The starting design is a nanobody that rests its CDR2 and CDR3 loops against strands and turns of its target, a copper amine oxidase-like N-terminal domain-containing protein from Caldisericota. Every structure and binding change here is computed, not measured at the bench.

Target: MLVNDKFIDTDAAPVIINSRTLVPIRFISEALGANVQWFDKDKKVLIRLKNTEVSLFIENPKAYVDGKEVTIDPQNSKVVPIIIGGRTFVPIRFISEAFGANVQWDPFLRQVTITLEG

Starting nanobody: EVKLVESGGGLVQPGGSLRLSCAASGSISNFIAMGWYRQTPGKQRDLVADILNSGSPYYGDSVKGRFTISRDNTKNTVYLQMNSLKPEDTAVYYCYGFTSNGRQYWGQGTQVTVSS

Backbone model:
Amino acid sequence: MLVNDKFIDTDAAPVIINSRTLVPIRFISEALGANVQWFDKDKKVLIRLKNTEVSLFIENPKAYVDGKEVTIDPQNSKVVPIIIGGRTFVPIRFISEAFGANVQWDPFLRQVTITLEG
Amino acid sequence: EVKLVESGGGLVQPGGSLRLSCAASGSISNFIAMGWYRQTPGKQRDLVADILNSGSPYYGDSVKGRFTISRDNTKNTVYLQMNSLKPEDTAVYYCYGFTSNGRQYWGQGTQVTVSS
Repeated sequence: MLVNDKFIDTDAAPVIINSRTLVPIRFISEALGANVQWFDKDKKVLIRLKNTEVSLFIENPKAYVDGKEVTIDPQNSKVVPIIIGGRTFVPIRFISEAFGANVQWDPFLRQVTITLEG
Repeated sequence: EVKLVESGGGLVQPGGSLRLSCAASGSISNFIAMGWYRQTPGKQRDLVADILNSGSPYYGDSVKGRFTISRDNTKNTVYLQMNSLKPEDTAVYYCYGFTSNGRQYWGQGTQVTVSS
């Protein structure tokens, strides 16, 4: 899996759920250099990078980008942040778009490439 | 209908080993994760280990280094090799599976007892 045109360790492997790619939150902090915080009371994931703040809530199709409510995937309301065993998974395309990244999927290599533009 | 069937539990002395297996039956084409939780009476289920369809494993802190999880995607079967067992590992071990449509499935549980 490539991030910023580099391979990522298989321990951060993406999964496909409801036809969308999700990744462990460790992938987000390592790949984008984002600050990731977990709030157990609210089941909330808070992601900060530069001047952008994204809040996600486990099993909730709504998120907040800089305080503004948005739908994570307007075409598929089943796309939500989830906990599977020991990992918290978040929708990678939503996160990458919220922080202004390009997301590329290579079906031949089964790799996700994320490139930050700024 | 999906059914998860555990096997391999039992009674073992401290320091011993057991190997758990869990096979999925039914028409399920894609378990993205399989693994085990364990439960002692009066407590919530605790994660033991899971493994993604990519082969990426995760272990709870109390079993890391002693337990090894693996899976055979062609048989929809997950295995847990439990070494250096301690009395604290005594519990009912529940297999679980998570599918690509976001559904979670549980087995009926198998008893593991570690006692002199």

Numbering runs sequentially along each chain rather than by an antibody scheme, and residues belong to the binder unless marked as the target's. Ile32 lies against target Val15 and Ile17, Phe98 covers target Ile82 and Ile84, and Ser100 shares a backbone hydrogen bond with target Asn18. CDR2 gathers around target Arg87, which forms a salt bridge with Asp50.

Problem: Claim: the p.Ser54Thr, p.Phe98Leu variant is a better predicted binder than the start. Agree or disagree?

Solution: Disagree; it is predicted to bind worse. Thr54 settles against target Ala13, but the smaller Leu98 keeps target Ile84 while losing Ile82. Leu52 also leaves target Phe89.

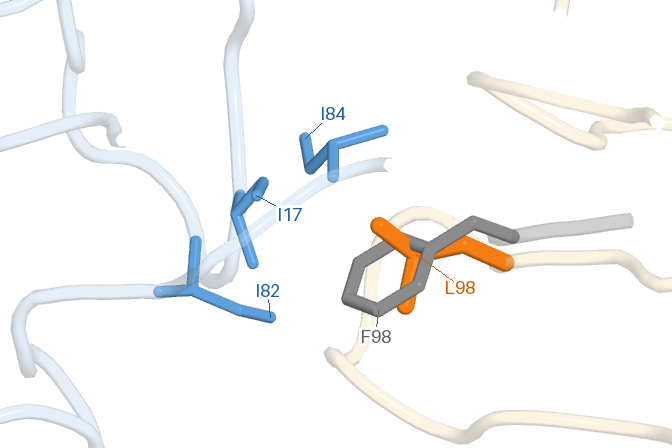
The p.Phe98Leu mutation beside target Ile17, Ile82 and Ile84, with the old side chain gray, the new one orange and target residues blue. The close-ups each come from a single predicted structure, whose polar contacts are dashed; the text goes by what most predictions agree on, which may be fewer bonds.

Problem: Would p.Leu52Asp with p.Gly102Ser compromise the modelled hold?

Solution: Yes, severely, and no reliable pose emerges. Leu52 had rested against target Arg87 and Phe89, so a carboxylate may suit this partly greasy spot poorly, though Ser102 could also contribute.

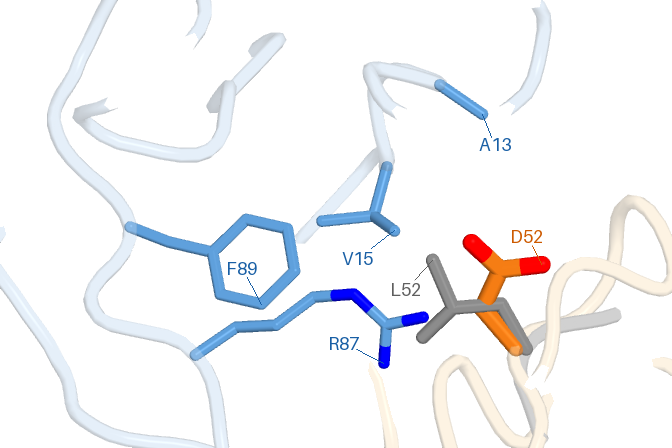
The p.Leu52Asp mutation, overlaid on the earlier pose, near target Arg87 and Phe89.

Problem: Will the target be bound less tightly in the model after p.Leu52Ile and p.Ser100Ala?

Solution: Yes, a looser grip is predicted. Ile52 adds target Ile84 and Ala100 keeps the backbone bond, but Ser56 and Pro57 lose their hydrogen bonds to target Arg87. Isoleucine's branching may nudge the loop.

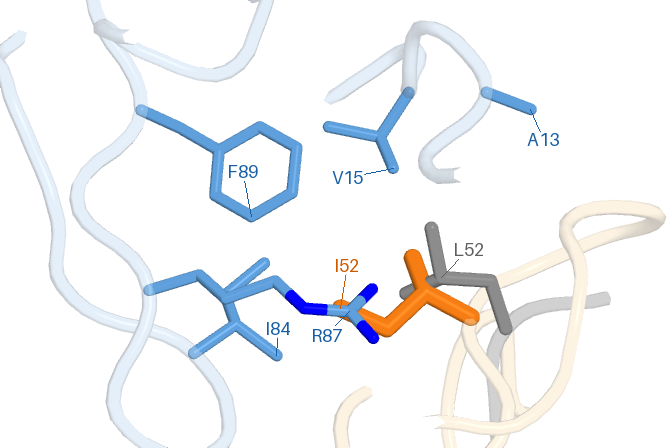
The p.Leu52Ile mutation among target Ile84, Arg87 and Phe89.

Problem: Are p.Ser54Val and p.Gly102Trp expected to let the binder engage more strongly?

Solution: No, far less strongly, with no dependable predicted pose. Both original residues only grazed the target. Tryptophan may be too bulky to replace glycine, but no contacts confirm this.

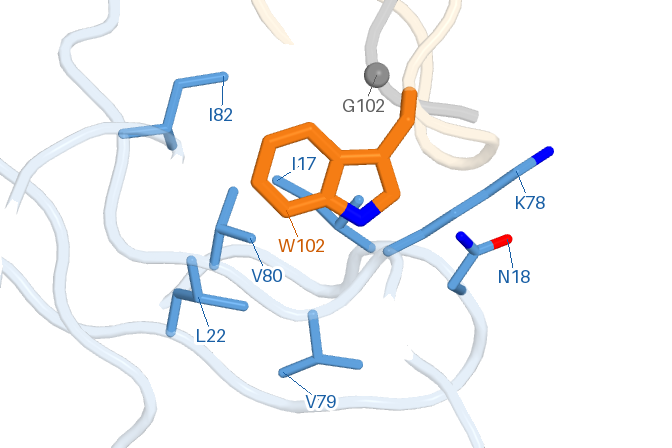
The p.Gly102Trp mutation near target Ile17, Asn18 and Ile82.

Problem: If the starting design acquires p.Ser56His and p.Asn101Asp, which way does predicted binding move?

Solution: Probably nowhere, so the start remains the current lead. His56 trades a side-chain hydrogen bond to target Arg87 for packing against target Asp11 and Ala12. Position 101 still just brushes target Asn18.

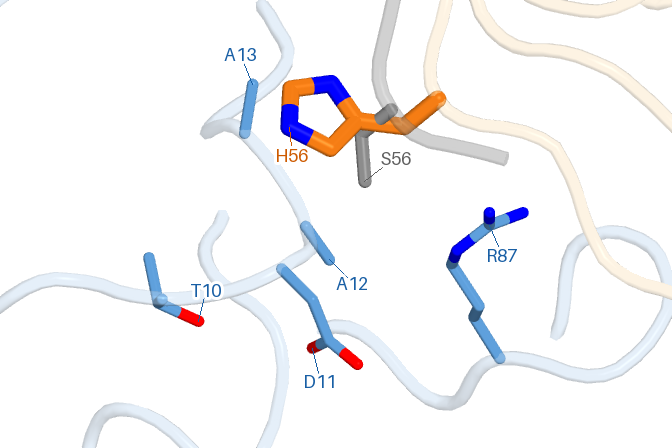
The p.Ser56His mutation beside target Asp11, Ala12 and Arg87.

Problem: What is the predicted consequence of p.Ile32Ala, p.Ser54Thr, p.Asn101Glu and p.Gln104Arg together?

Solution: Enhanced binding in the model, making this the current lead. Ala32 gives up packing, but Thr54 meets target Ala13 and Arg110. The long Arg104 donates a hydrogen bond to the backbone of target Ile83, where glutamine had no lasting contact. No single mutation can take the credit.

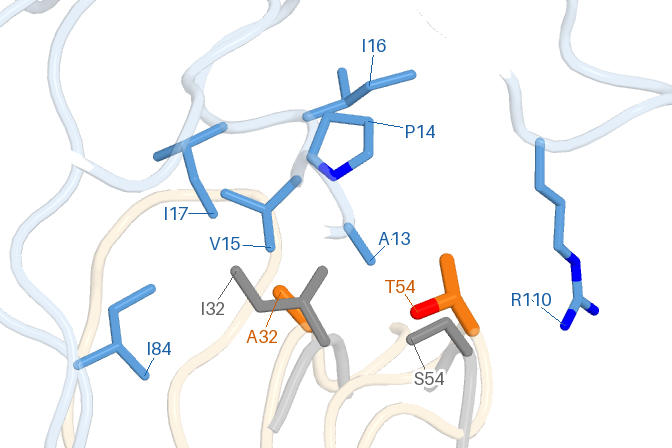
The p.Ile32Ala and p.Ser54Thr mutations near target Ala13, Val15, Ile17 and Arg110.

Problem: Claim: adding p.Tyr96Gln and p.Phe98Leu improves predicted binding. Agree or disagree?

Solution: Agree, and both are carried forward. Gln96 drops tyrosine's hydrogen bond to target Gly85, and Leu98 holds target Ile17 and Ile84 without Ile82. Meanwhile, Asp50 gains contacts with target Gly85 and Gly86. Leu98 appeared in a losing variant earlier, so its companions seem to matter.

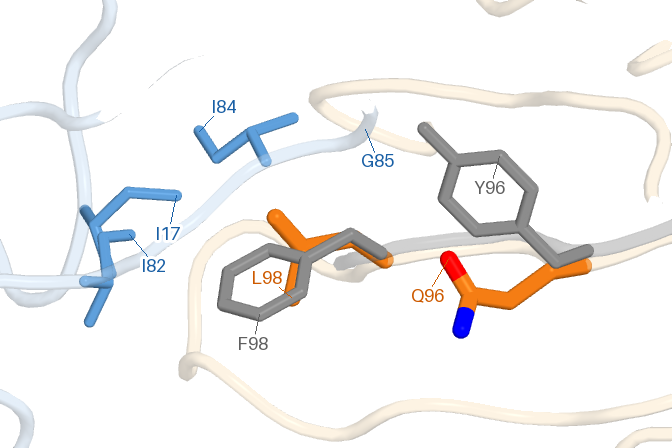
The p.Phe98Leu and p.Tyr96Gln mutations beside target Ile17, Ile84 and Gly85.

Problem: Would p.Ala32Trp, p.Pro57Glu, p.Thr99Phe and p.Arg104Ile compromise the computed hold?

Solution: Yes, badly, leaving the pose uncertain. Two large aromatics may crowd target Ile17, and isoleucine cannot supply arginine's hydrogen bond to target Ile83.

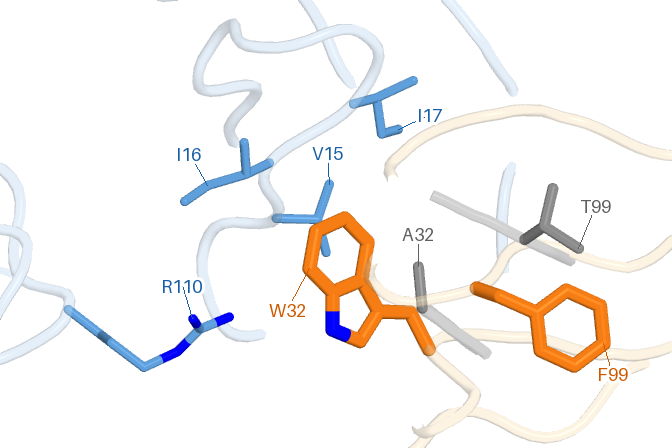
The p.Ala32Trp and p.Thr99Phe mutations near target Val15, Ile16 and Ile17.

Problem: Is the target predicted to be bound less tightly after p.Ser56Asn and p.Ser100Trp?

Solution: Yes, the modelled grip loosens. Asn56 loses serine's hydrogen bonds to target Asp11 and Arg87, and Asp50 loses its bond to target Gly86. Trp100 retains the link to target Asn18, which uses only backbone atoms.

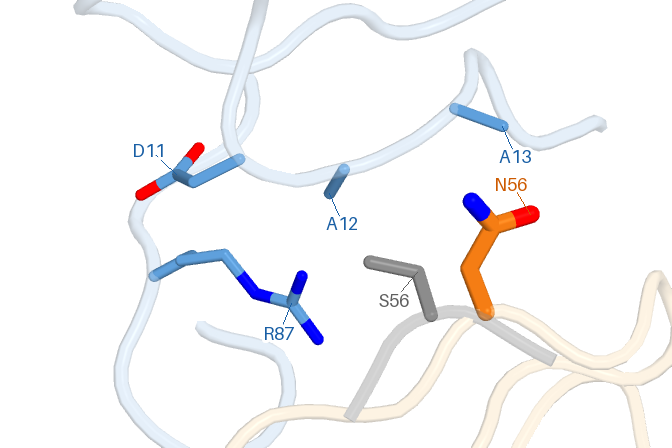
The p.Ser56Asn mutation beside target Asp11, Ala13 and Arg87.

Problem: Will p.Leu52Pro and p.Gly102Asp strengthen the modelled engagement?

Solution: No, it weakens greatly, with no trustworthy pose. Proline removes the leucine that touched target Val15, Arg87 and Phe89, and it restricts the backbone. Aspartate adds charge where glycine skimmed target Ile17. Either could be responsible.

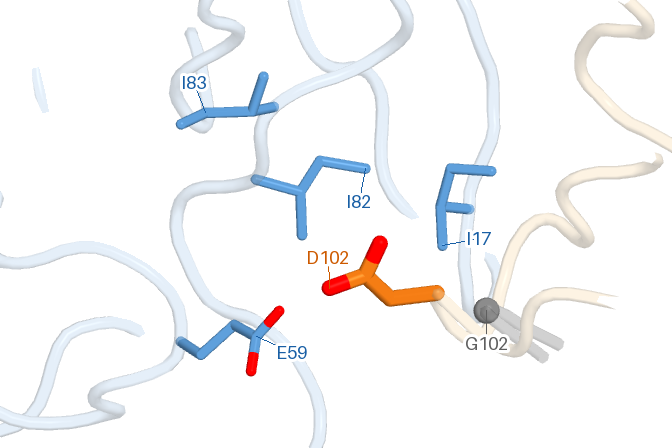
The p.Gly102Asp mutation, overlaid on the earlier pose, near target Ile17, Glu59 and Ile82.

Problem: Suppose the current lead acquires p.Pro57Lys and p.Tyr58Asp. Where does predicted binding go?

Solution: Downward, most likely. Lys57 stays peripheral, while Asp58 replaces tyrosine's packing against target Gly86 and Arg87 with a salt bridge to that arginine. Asp50, Leu52 and Ser56 each lose a contact, and the new charge pair apparently cannot compensate.

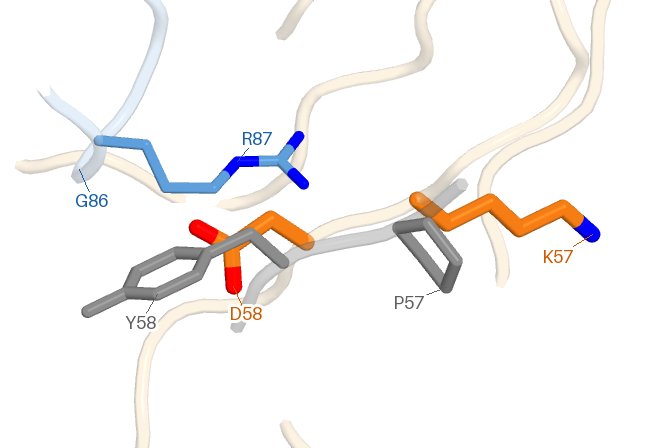
The p.Tyr58Asp and p.Pro57Lys mutations beside target Gly86 and Arg87.

Problem: How would you sum up the computed effect of p.Thr54Asn with p.Arg104Gly?

Solution: Sharply reduced predicted binding, without a settled pose. Thr54 had leaned on target Ala13, and glycine has no side chain to reach target Ile83. The two effects cannot be separated.

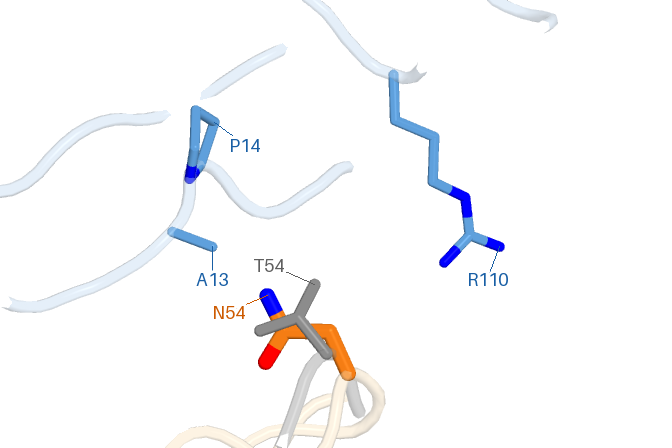
The p.Thr54Asn mutation near target Ala13, Pro14 and Arg110.

Problem: Claim: p.Leu52Ile, p.Leu98Gln, p.Gly102Ala and p.Arg104Tyr make a better predicted binder. Agree or disagree?

Solution: Disagree; it is predicted to bind far worse. The pose shifts, Ile52 loses target Arg87 and Phe89, and Tyr104 lacks the hydrogen bond to target Ile83. Gln98 picks up that backbone but leaves target Ile17, while Ala102 meets target Glu59 and Ile82. New contacts need not mean a better fit.

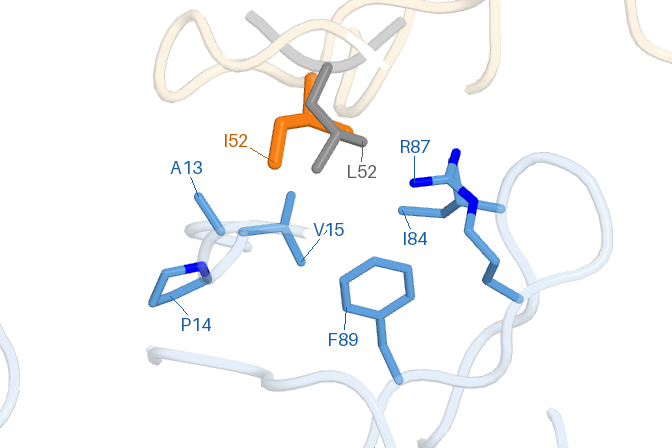
The p.Leu52Ile mutation with target Ala13, Val15, Arg87 and Phe89.

Problem: Would p.Ser56Gly and p.Pro57Ala compromise the predicted hold?

Solution: Unlikely; it is expected to tighten, and this becomes the current lead. Gly56 surrenders hydrogen bonds to target Asp11 and Arg87, and Ala57 makes no lasting contact. Elsewhere, Ala32 meets target Ile17, Leu52 reaches target Ala13, and Tyr37 bonds to the backbone of target Gly85. A more flexible loop may let these residues seat better.

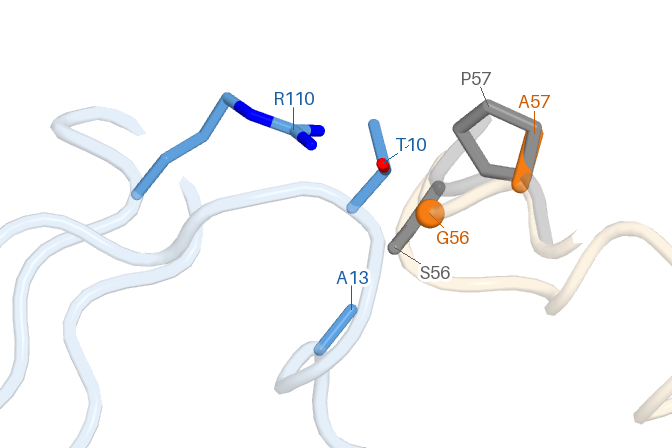
The p.Ser56Gly and p.Pro57Ala mutations near target Thr10, Ala13 and Arg110, with the old binder overlaid on the new pose.

Problem: Will the model bind the target less tightly after p.Ala32Ile, p.Asn53Asp, p.Gly56His and p.Tyr58Asn?

Solution: Yes, weaker binding is predicted. Ile32 keeps target Ile17, and His56 and Asn58 both hydrogen-bond to target Arg87. However, Asp50 loses its salt bridge and Asp53 lets go of target Ile16, losses that may outweigh the gains.

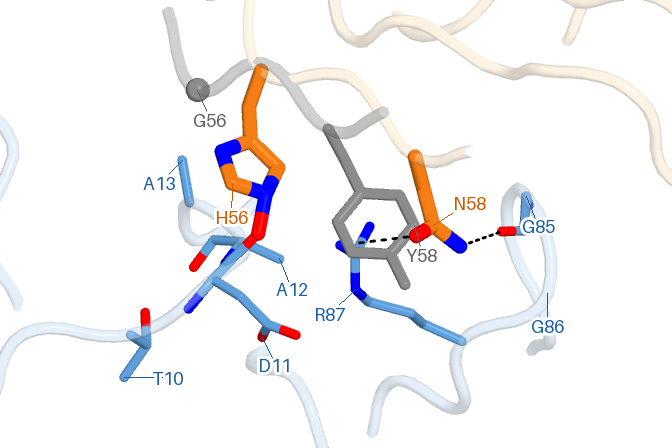
The p.Gly56His and p.Tyr58Asn mutations beside target Asp11, Gly85 and Arg87.

Problem: Are p.Tyr58Phe and p.Glu101Leu predicted to let the binder engage more strongly?

Solution: No, much less strongly in the model. Phe58 keeps target Arg87 and adds Gly85, while Leu101 remains at the fringe. The recently gained contacts of Ala32, Tyr37 and Leu52 vanish, though these changes hardly explain so large a drop.

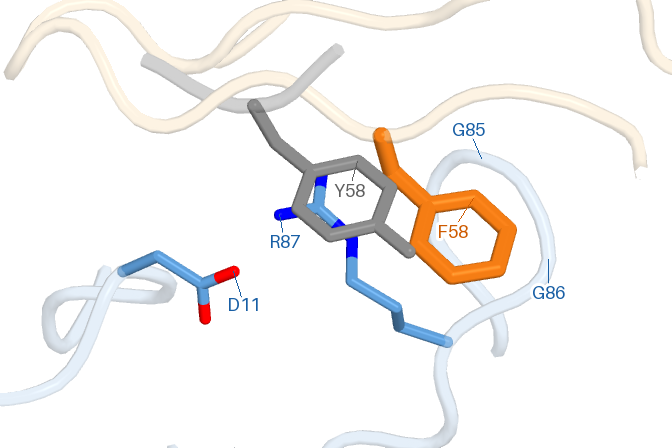
The p.Tyr58Phe mutation beside target Gly85, Gly86 and Arg87.

Problem: If the current lead instead acquires p.Tyr58Phe with p.Ser100Pro, which way does computed binding move?

Solution: Steeply downward, most likely. Phe58 packs more widely and Pro100 retains the bond to target Asn18, but the Asp50 salt bridge disappears, along with the Ala32 and Tyr37 contacts. Both Phe58 variants suggest that tyrosine's hydroxyl matters, although neither isolates it.

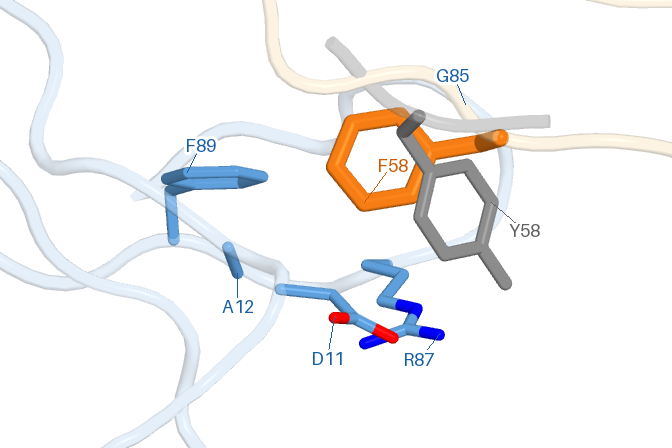
The p.Tyr58Phe mutation among target Ala12, Gly85, Arg87 and Phe89.

Problem: What binding consequence is predicted for p.Asn53Trp, p.Ala57Thr, p.Tyr58Glu and p.Ser100Ile?

Solution: A large reduction, with no convincing modelled pose. Residues touching target Ile16, Arg87 and Asn18 all change at once. Bulk at 53 and the missing ring at 58 are plausible causes.

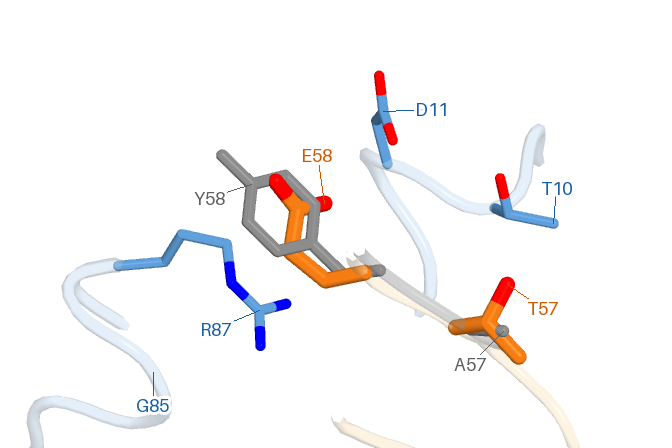
The p.Tyr58Glu and p.Ala57Thr mutations, overlaid on the earlier pose, near target Asp11, Gly85 and Arg87.

The best design carries p.Ile32Ala, p.Ser54Thr, p.Ser56Gly, p.Pro57Ala, p.Tyr96Gln, p.Phe98Leu, p.Asn101Glu and p.Gln104Arg. It is predicted to bind far better than the start, with a confidently modelled interface.

Final nanobody: EVKLVESGGGLVQPGGSLRLSCAASGSISNFAAMGWYRQTPGKQRDLVADILNTGGAYYGDSVKGRFTISRDNTKNTVYLQMNSLKPEDTAVYYCQGLTSEGRRYWGQGTQVTVSS

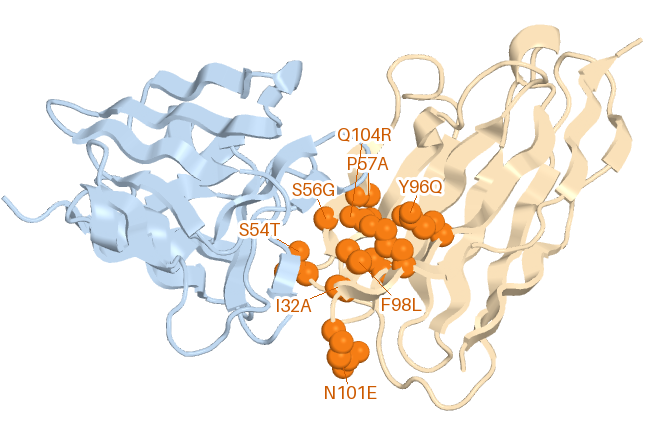
The final complex, with the target pale blue, the binder pale orange and side chains that differ from the start as orange spheres.

So what does this target want? The predictions favor modest nonpolar side chains over its hydrophobic surface: Leu52 on target Ala13, Val15 and Phe89, Leu98 on target Ile17 and Ile84, and Ala32 on target Ile17. Around target Arg87, they favor the charge of Asp50 and the ring of Tyr58.

They also favor hydrogen-bond partners for the target's exposed backbone. Asn53 pairs with target Ile16, Thr54 with target Pro14, Tyr37 with target Gly85, Arg104 with target Ile83, and the backbone of Ser100 with target Asn18. Small residues at 56 and 57 appear to help the whole arrangement settle.

Because mutations always came in groups, individual blame is tentative. Still, every variant that replaced Leu52, Tyr58, Ser100, Gly102 or Arg104 fared worse. The predictions favor keeping those residues, avoiding large aromatics at 32, 53 and 102, and not trading the Asp50 salt bridge for extra contacts nearby.